The target is pyridoxamine 5'-phosphate oxidase family protein, from Actinomycetota.

Target sequence: MSKDEREEFLADVHIGVLTVQRPEGPPLAAPVWYRYQPGGIVELTTEAASAKAQLLTAAGSASLCVQREETPYAYVTVEGPVTIGHATRETRIDIAVRYLGDAKGNAYVESTAFVDDTLVQLAPERWRTSDYAKLNLGSPPDQSG

Starting binder: MSENQRKRLEFLDEAIEVVERFAGDDPVLRRALSFLKRNRSAVANDDGEEEMNRLRRDAESLGLLLVPIRARAMKTEEGKDLLAVLHYIVSAFI

The two are predicted to dock like this:
């Protein structure tokens, strides 16, 4: 993918797979909601006491993979340093409405106002992408059709 | 009870009803339902961090099993009620 294409793909709505190393054993992989604007950083909120929040704090870096699960298949992975910050109500709403829409997103944040959330910020320093629509030259012409 | 405890119980009651509507005989959604009922009981009884840590450990394997269900749930307006509950489990406990 070009720079613009990968940034627009990441800006679209996906269930992302966040990956963070553990001190021992295989890494944690968790499906997450996130937000991203082209040229920016990846942001998500999670409970401060969660395993992902503690592992992200200890590791200081993570990977997020997002994909299109139907033809033409594609994925974008970003890797980089992680910063932990304070989650605002507005950030929780912005993320929730991306996935649930305005009405259900606001209702979700209202009904879960009891959570102690933290803000996770992932700076995309490395990009790994694949887009099979761009590789259609390797496919039979009639299949792209 | 505290305002926080009351709000948690209200959310968990609604979450249980949502998952019950979708579960049928799906073994993964039945595990999610069992998890939410244990979470509700822990909140109602004001259980300590030891029980919450057990819930967090149990949630980790459940979260991976929920991925295909969350992807399908995103596709319909009704499924978004389920998506929100399943997201809560991952966001709060994993």
């Amino acid at each position: 993918m070009s720079k613009d294409e990968r940034e627009e793909f990441l800006a679209d709505v996906h269930i992302g797979v966040l990956t963070v190393q553990r001190p021992e054993g295989p890494p944690l992989a968790a499906p997450v909601w996130y937000r991203y604007q082209p040229g920016g950083i990846v942001e998500l909120t999670t409970e401060a006491a969660s395993a992902k929040a503690q592992l992200l704090t200890a590791a200081g870096s993570a990977s997020l993979c997002v994909q299109r699960e139907e033809t033409p298949y594609a994925y974008v992975t970003v890797e980089g340093p992680v910063t932990i910050g304070h989650a605002t109500r507005e950030t929780r709403i912005d993320i929730a409405v991306r996935y649930l829409g305005d009405a259900k997103g606001n209702a979700y944040v209202e009904s879960t106002a009891f959570v102690d959330d933290t803000l996770v910020q992932l700076a995309p320093e490395r990009w790994r992408t694949s887009d099979y629509a761009k590789l259609n030259l390797g496919s039979p012409p009639d299949q792209s059709g | 009870m505290s305002e926080n405890q009351r709000k948690r119980l209200e959310f968990l009651d609604e979450a249980i009803e949502v998952v019950e509507r979708f579960a049928g005989d799906d073994p993964v959604l039945r595990r999610a339902l069992s998890f939410l009922k244990r979470n509700r009981s822990a909140v109602a009884n004001d259980d300590g961090e030891e029980e919450m840590n057990r819930l967090r450990r149990d949630a980790e394997s459940l979260g991976l099993l929920l991925v295909p269900i969350r992807a399908r749930a995103m596709k319909t307006e009704e499924g978004k009620d389920l998506l929100a509950v399943l997201h809560y489990i991952v966001s709060a406990f994993i």

All structures and effects of sequence changes described here are computed predictions rather than measurements.

## Trial 1

What happens when the binder takes N to E at position 4, K to F at 7 and D to F at 81?

Result: Predicted binding is far weaker. Position 4 loses its hydrogen bond to the backbone of target F114, and F7 finds no steady partner. F81 rests against target K104 but cannot keep aspartate's salt bridge.

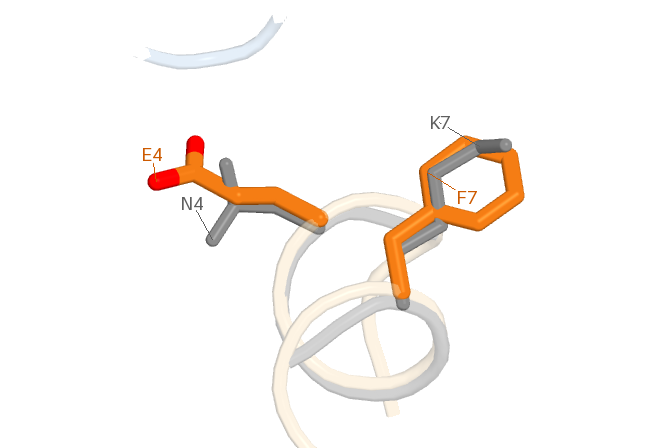
Binder positions 4 (N to E) and 7 (K to F), with old side chains gray and new ones orange; target residues, blue elsewhere, are too distant to appear. In every panel, a dashed line is a polar contact in that particular model; the text follows the consensus of the predictions, so the two can differ.

## Trial 2

How does the starting baseline respond to N to P at position 4, F to L at 11, L to A at 64 and K to A at 80?

Result: It ranks much lower. Smaller side chains at 11, 64 and 80 give up packing against target S111, A29 and L100, respectively, while proline loses the hydrogen bond to target F114.

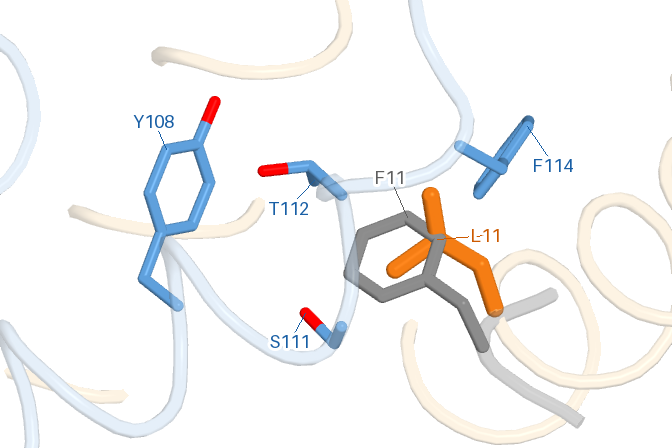
F to L at 11, beside target Y108, S111, T112 and F114.

## Trial 3

What follows from E to L at position 60, Y to H at 88, V to A at 90 and F to L at 93?

Result: The design comes out behind in the prediction. H88 and A90 keep their predecessors' partners, and position 93 had little contact to lose. Uncharged L60 gives up the salt bridge to target R22, a possible cause.

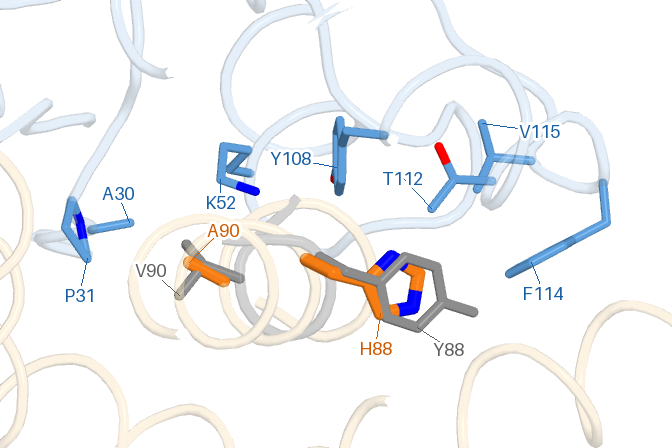
Y to H at 88 and V to A at 90, near target P31, K52, Y108 and F114.

## Trial 4

What is the effect of F to Y at position 11, M to D at 74 and H to V at 87?

Result: The changes are predicted to be very damaging. Position 74 trades packing on target V13, I15 and Y99 for a probably repulsive approach to target E70. The binder shifts, with Y11 now against target Y108 and V87 against target I15 and P31.

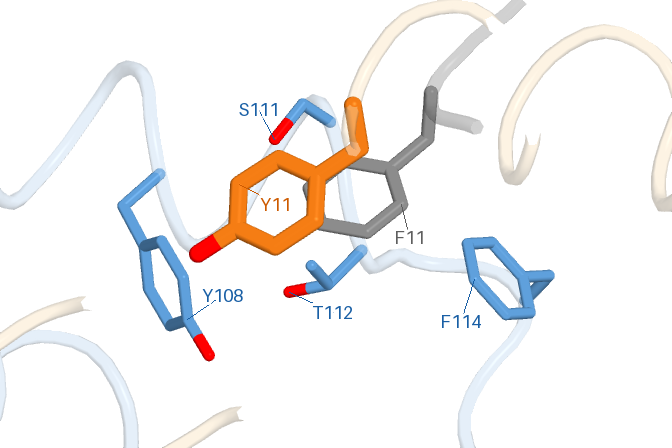
F to Y at 11, with target Y108, S111, T112 and F114.

## Trial 5

How do K to R at position 7, L to V at 64, E to P at 77 and A to I at 92 fare?

Result: They are computed to be highly unfavorable. Although I92 gains packing on target E47 and V115, the shorter V64 loses target A29. P77 forfeits the salt bridge and hydrogen bond to target K104, and may also strain the fourth helix.

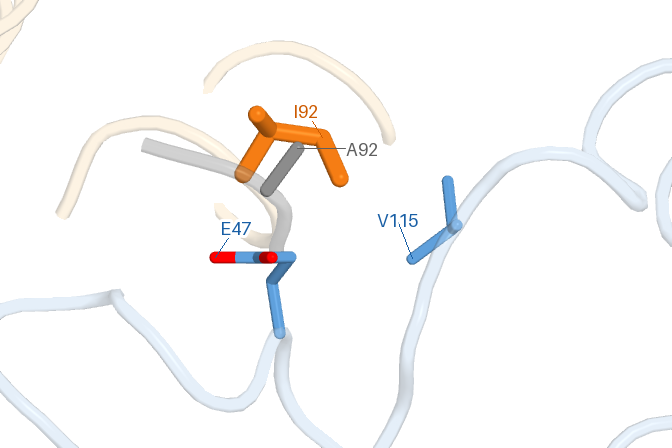
A to I at 92, beside target E47 and V115.

## Trial 6

What comes of F to Q at position 11, L to F at 83, I to A at 89 and A to D at 92?

Result: Predicted binding is stronger, and this design becomes the baseline. The larger F83 adds target I15 and Y99 to its existing partners, W33 and L100, plausibly filling that hydrophobic patch better. D92 bonds with target T46 and K52, despite the nearby acids E47 and D117. Q11 keeps only target F114, and position 89 remains without a steady contact. No change can be credited alone.

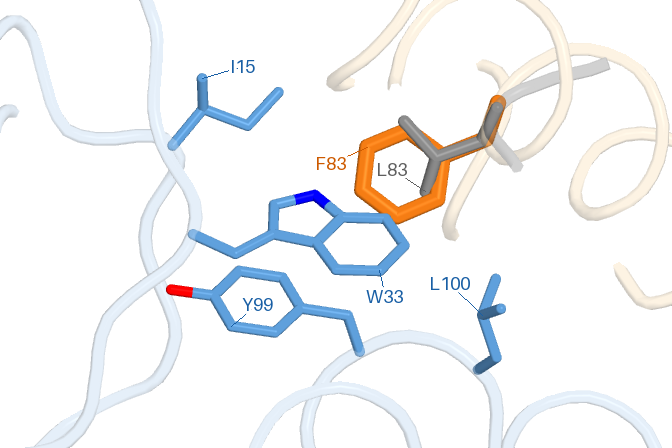
L to F at 83, among target I15, W33, Y99 and L100.

## Trial 7

What happens with R to L at position 70, Y to F at 88 and S to I at 91?

Result: The design ranks higher, and these changes join the baseline. F88 lies against target F114 and V115 as well as Y108 and T112, so a ring without a hydroxyl may suit this surface. I91 keeps serine's contacts with target P31 and K52 but offers more nonpolar bulk. Position 70 stays peripheral.

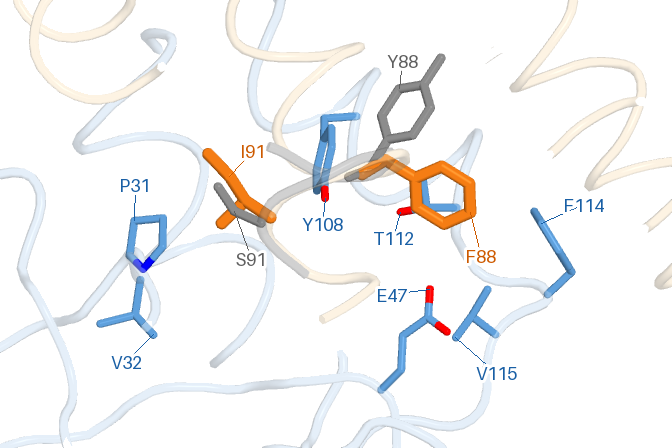
Y to F at 88 and S to I at 91, near target P31, Y108, T112, F114 and V115.

## Trial 8

Where do V to A at position 67, E to Q at 77, F to M at 83 and F to L at 88 leave the design?

Result: It falls behind the baseline in the prediction. A67 and M83 both let go of target I15, L88 loses target F114 and V115, and Q77 lacks the salt bridge to target K104. Reduced hydrophobic coverage may contribute.

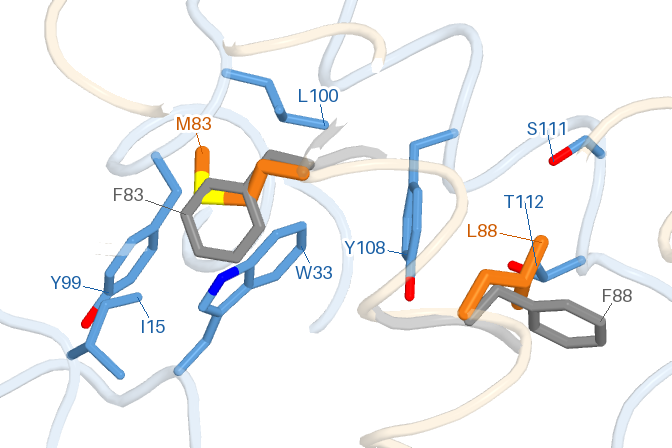
F to M at 83 and F to L at 88, with target I15, W33, Y99, Y108 and T112.

## Trial 9

What do R to S at position 8, I to V at 91 and I to F at 94 do?

Result: Predicted binding weakens. S8 loses the salt bridge to target E47 and most of the contact with target F114. V91 keeps the same partners, and F94 adds target L28, apparently without compensating.

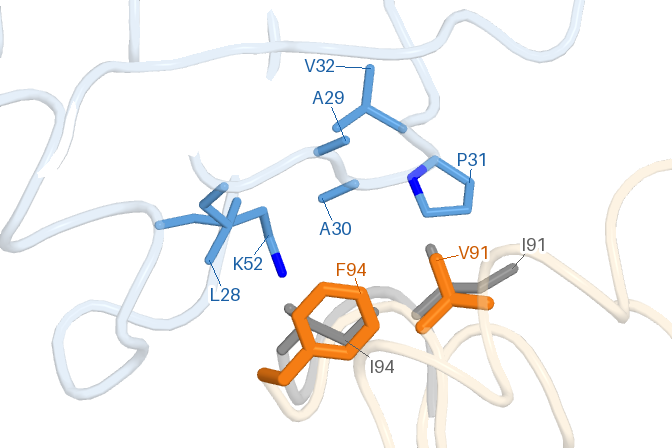
I to V at 91 and I to F at 94, near target L28, A30, P31 and K52.

## Trial 10

How does the binder respond to R to K at position 57, E to F at 60 and A to M at 71?

Result: It ranks lower. K57 removes a close approach to the like-charged target R22, while F60 and M71 add packing on target A29 and I15, respectively. As in trial 3, however, the salt bridge from 60 to R22 disappears, suggesting that charge matters here.

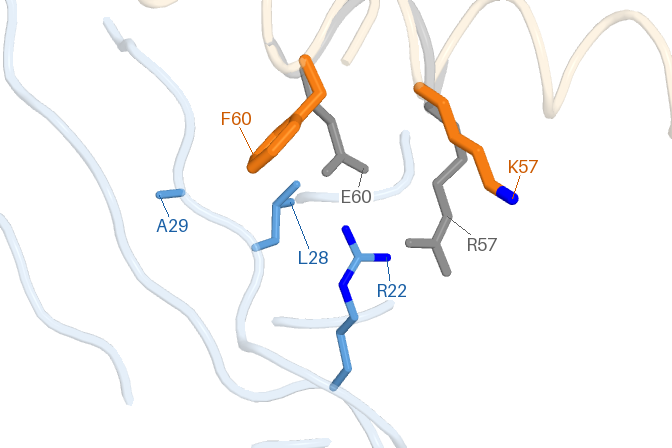
R to K at 57 and E to F at 60, beside target R22, L28 and A29.

## Trial 11

What follows from K to L at position 7, K to R at 75 and D to N at 81?

Result: The changes are predicted to be tolerated, with no clear gain, so the baseline stays. L7 still meets target F114, and R75 still pairs with target E70. N81 drops its salt bridge to target K104, which thus seems dispensable while binder E77 keeps its own.

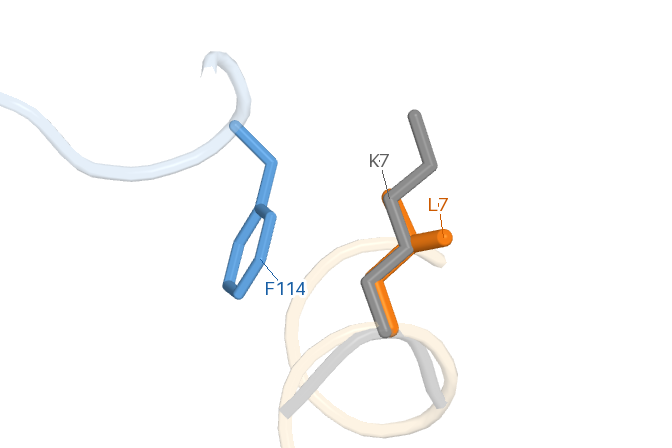
K to L at 7, against target F114.

## Trial 12

What is the effect of V to F at position 67, A to D at 71 and F to Y at 83?

Result: The design ranks about level and is not adopted. F67 trades target P31 for V17 and E69, while D71 stays marginal. Y83 loses packing on target Y99 but keeps its ring against I15 and W33, hydrogen bonding to the latter.

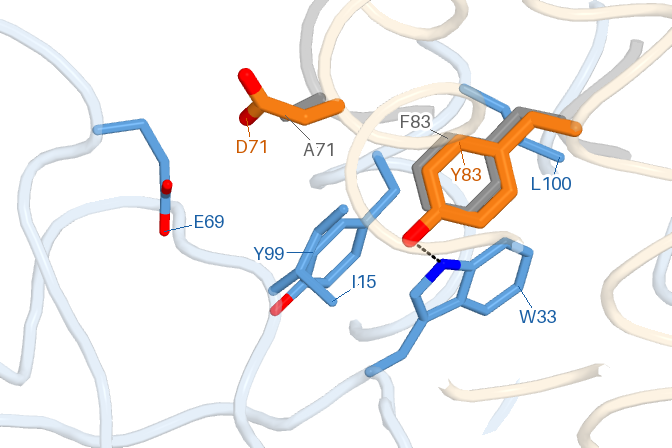
A to D at 71 and F to Y at 83, near target I15, W33, E69 and Y99.

## Trial 13

How do K to P at position 7, A to T at 84, F to V at 88 and F to W at 93 fare?

Result: Predicted binding is much weaker. V88 falls short of target F114 and V115, T84 loosens from target L100, and W93 makes little contact. P7 may distort the first helix, where binder R8 loses target E47 and F114.

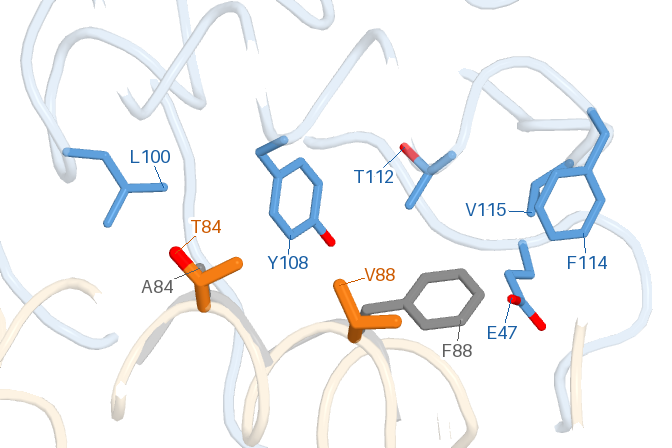
A to T at 84 and F to V at 88, with target L100, Y108, T112 and F114.

## Trial 14

What comes of Q to A at position 11, G to R at 63, L to E at 64 and D to N at 92?

Result: The design comes out far behind in the prediction. R63 gains packing on target P31, but A11 loses target S111 and F114. Charged E64 gives up leucine's packing on target V17 and A29, and N92 only grazes target T46 and K52.

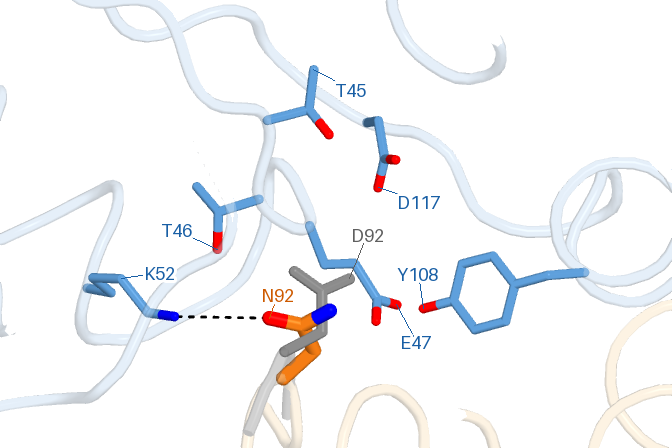
D to N at 92, near target T46, E47, K52 and D117.

## Trial 15

What happens with N to L at position 4, H to M at 87 and D to T at 92?

Result: Predicted binding is essentially unchanged, and the baseline stands. L4 keeps target F114, and M87 packs against target W33 and Y108 without histidine's hydrogen bond. T92 bonds through its backbone to target T46 and E47, suggesting that position 92 needs no charge.

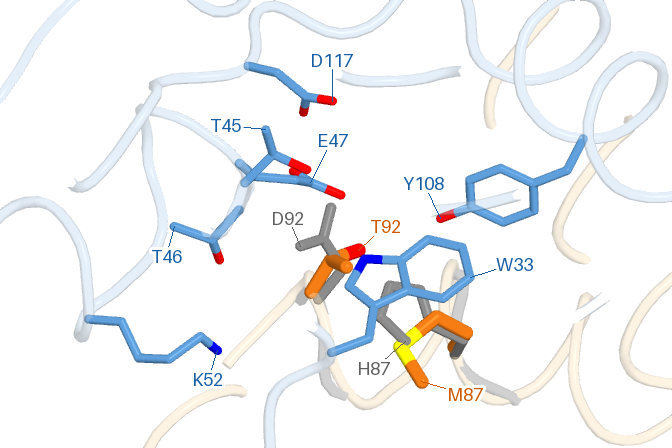
H to M at 87 and D to T at 92, with target W33, T46, E47 and Y108.

## Trial 16

What do K to Y at position 7, A to F at 84 and I to V at 91 do?

Result: They are computed to be very unfavorable. Yet Y7 gains hydrogen bonds to target S111, and F84 adds packing on target Y108. V91 loses the backbone bond to target K52, but the contacts hardly explain so large a drop.

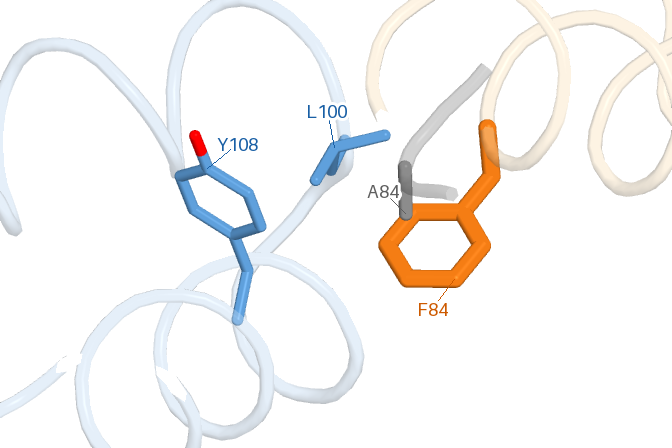
A to F at 84, beside target L100 and Y108.

## Trial 17

Where do L to Y at position 70, F to R at 83 and D to H at 92 leave the design?

Result: It ranks lower. Y70 settles against target I15, and H92 hydrogen bonds to target T46, E47 and D117. R83, however, loses the ring's packing on target I15, W33 and Y99, a patch probably ill suited to a charge.

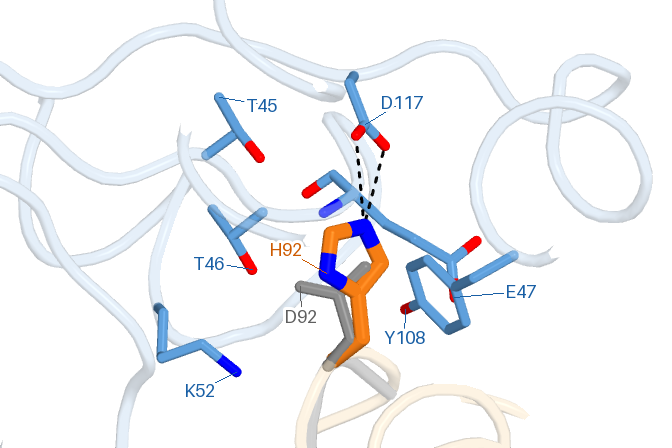
D to H at 92, among target T46, E47, K52 and D117.

## What the target wants

The best design combines the changes of trials 6 and 7, and its predicted binding is far stronger than the starting binder's.

Final binder: MSENQRKRLEQLDEAIEVVERFAGDDPVLRRALSFLKRNRSAVANDDGEEEMNRLRRDAESLGLLLVPILARAMKTEEGKDLFAVLHFAVIDFI

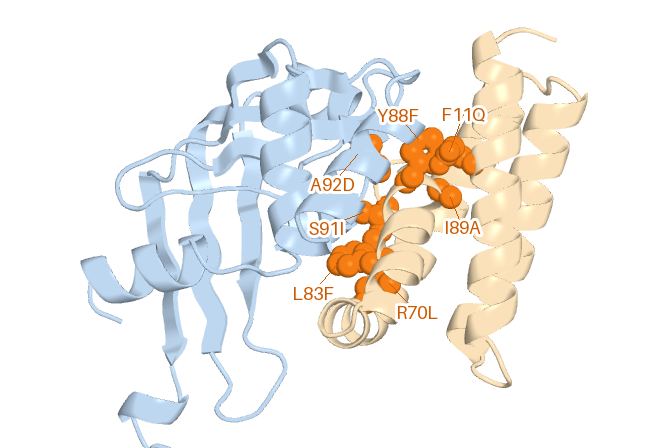
The final complex, target pale blue and binder pale orange, with side chains that differ from the start as orange spheres.

Because changes came in groups, each preference is an inference. The predictions favor a hydrophobic center: an aromatic ring at binder position 83 against target I15 and W33, phenylalanine at 88 against target Y108, T112, F114 and V115, leucine at 64 against target V17 and A29, and isoleucine at 91 against target P31. Methionine at 74, alanine at 84 and histidine or methionine at 87 complete it.

Around that center, they favor binder R8 paired with target E47, binder E60 with target R22, and binder E77 with target K104. The binder's first helix lies along target F114, with glutamine at 11, while aspartate or threonine at 92 suits the polar region by target T46.

The predictions argue against charges at 64, 74 or 83, smaller side chains at 64, 88 or 91, larger ones at 84, and prolines in the contacting helices. Added contacts alone do not ensure stronger predicted binding.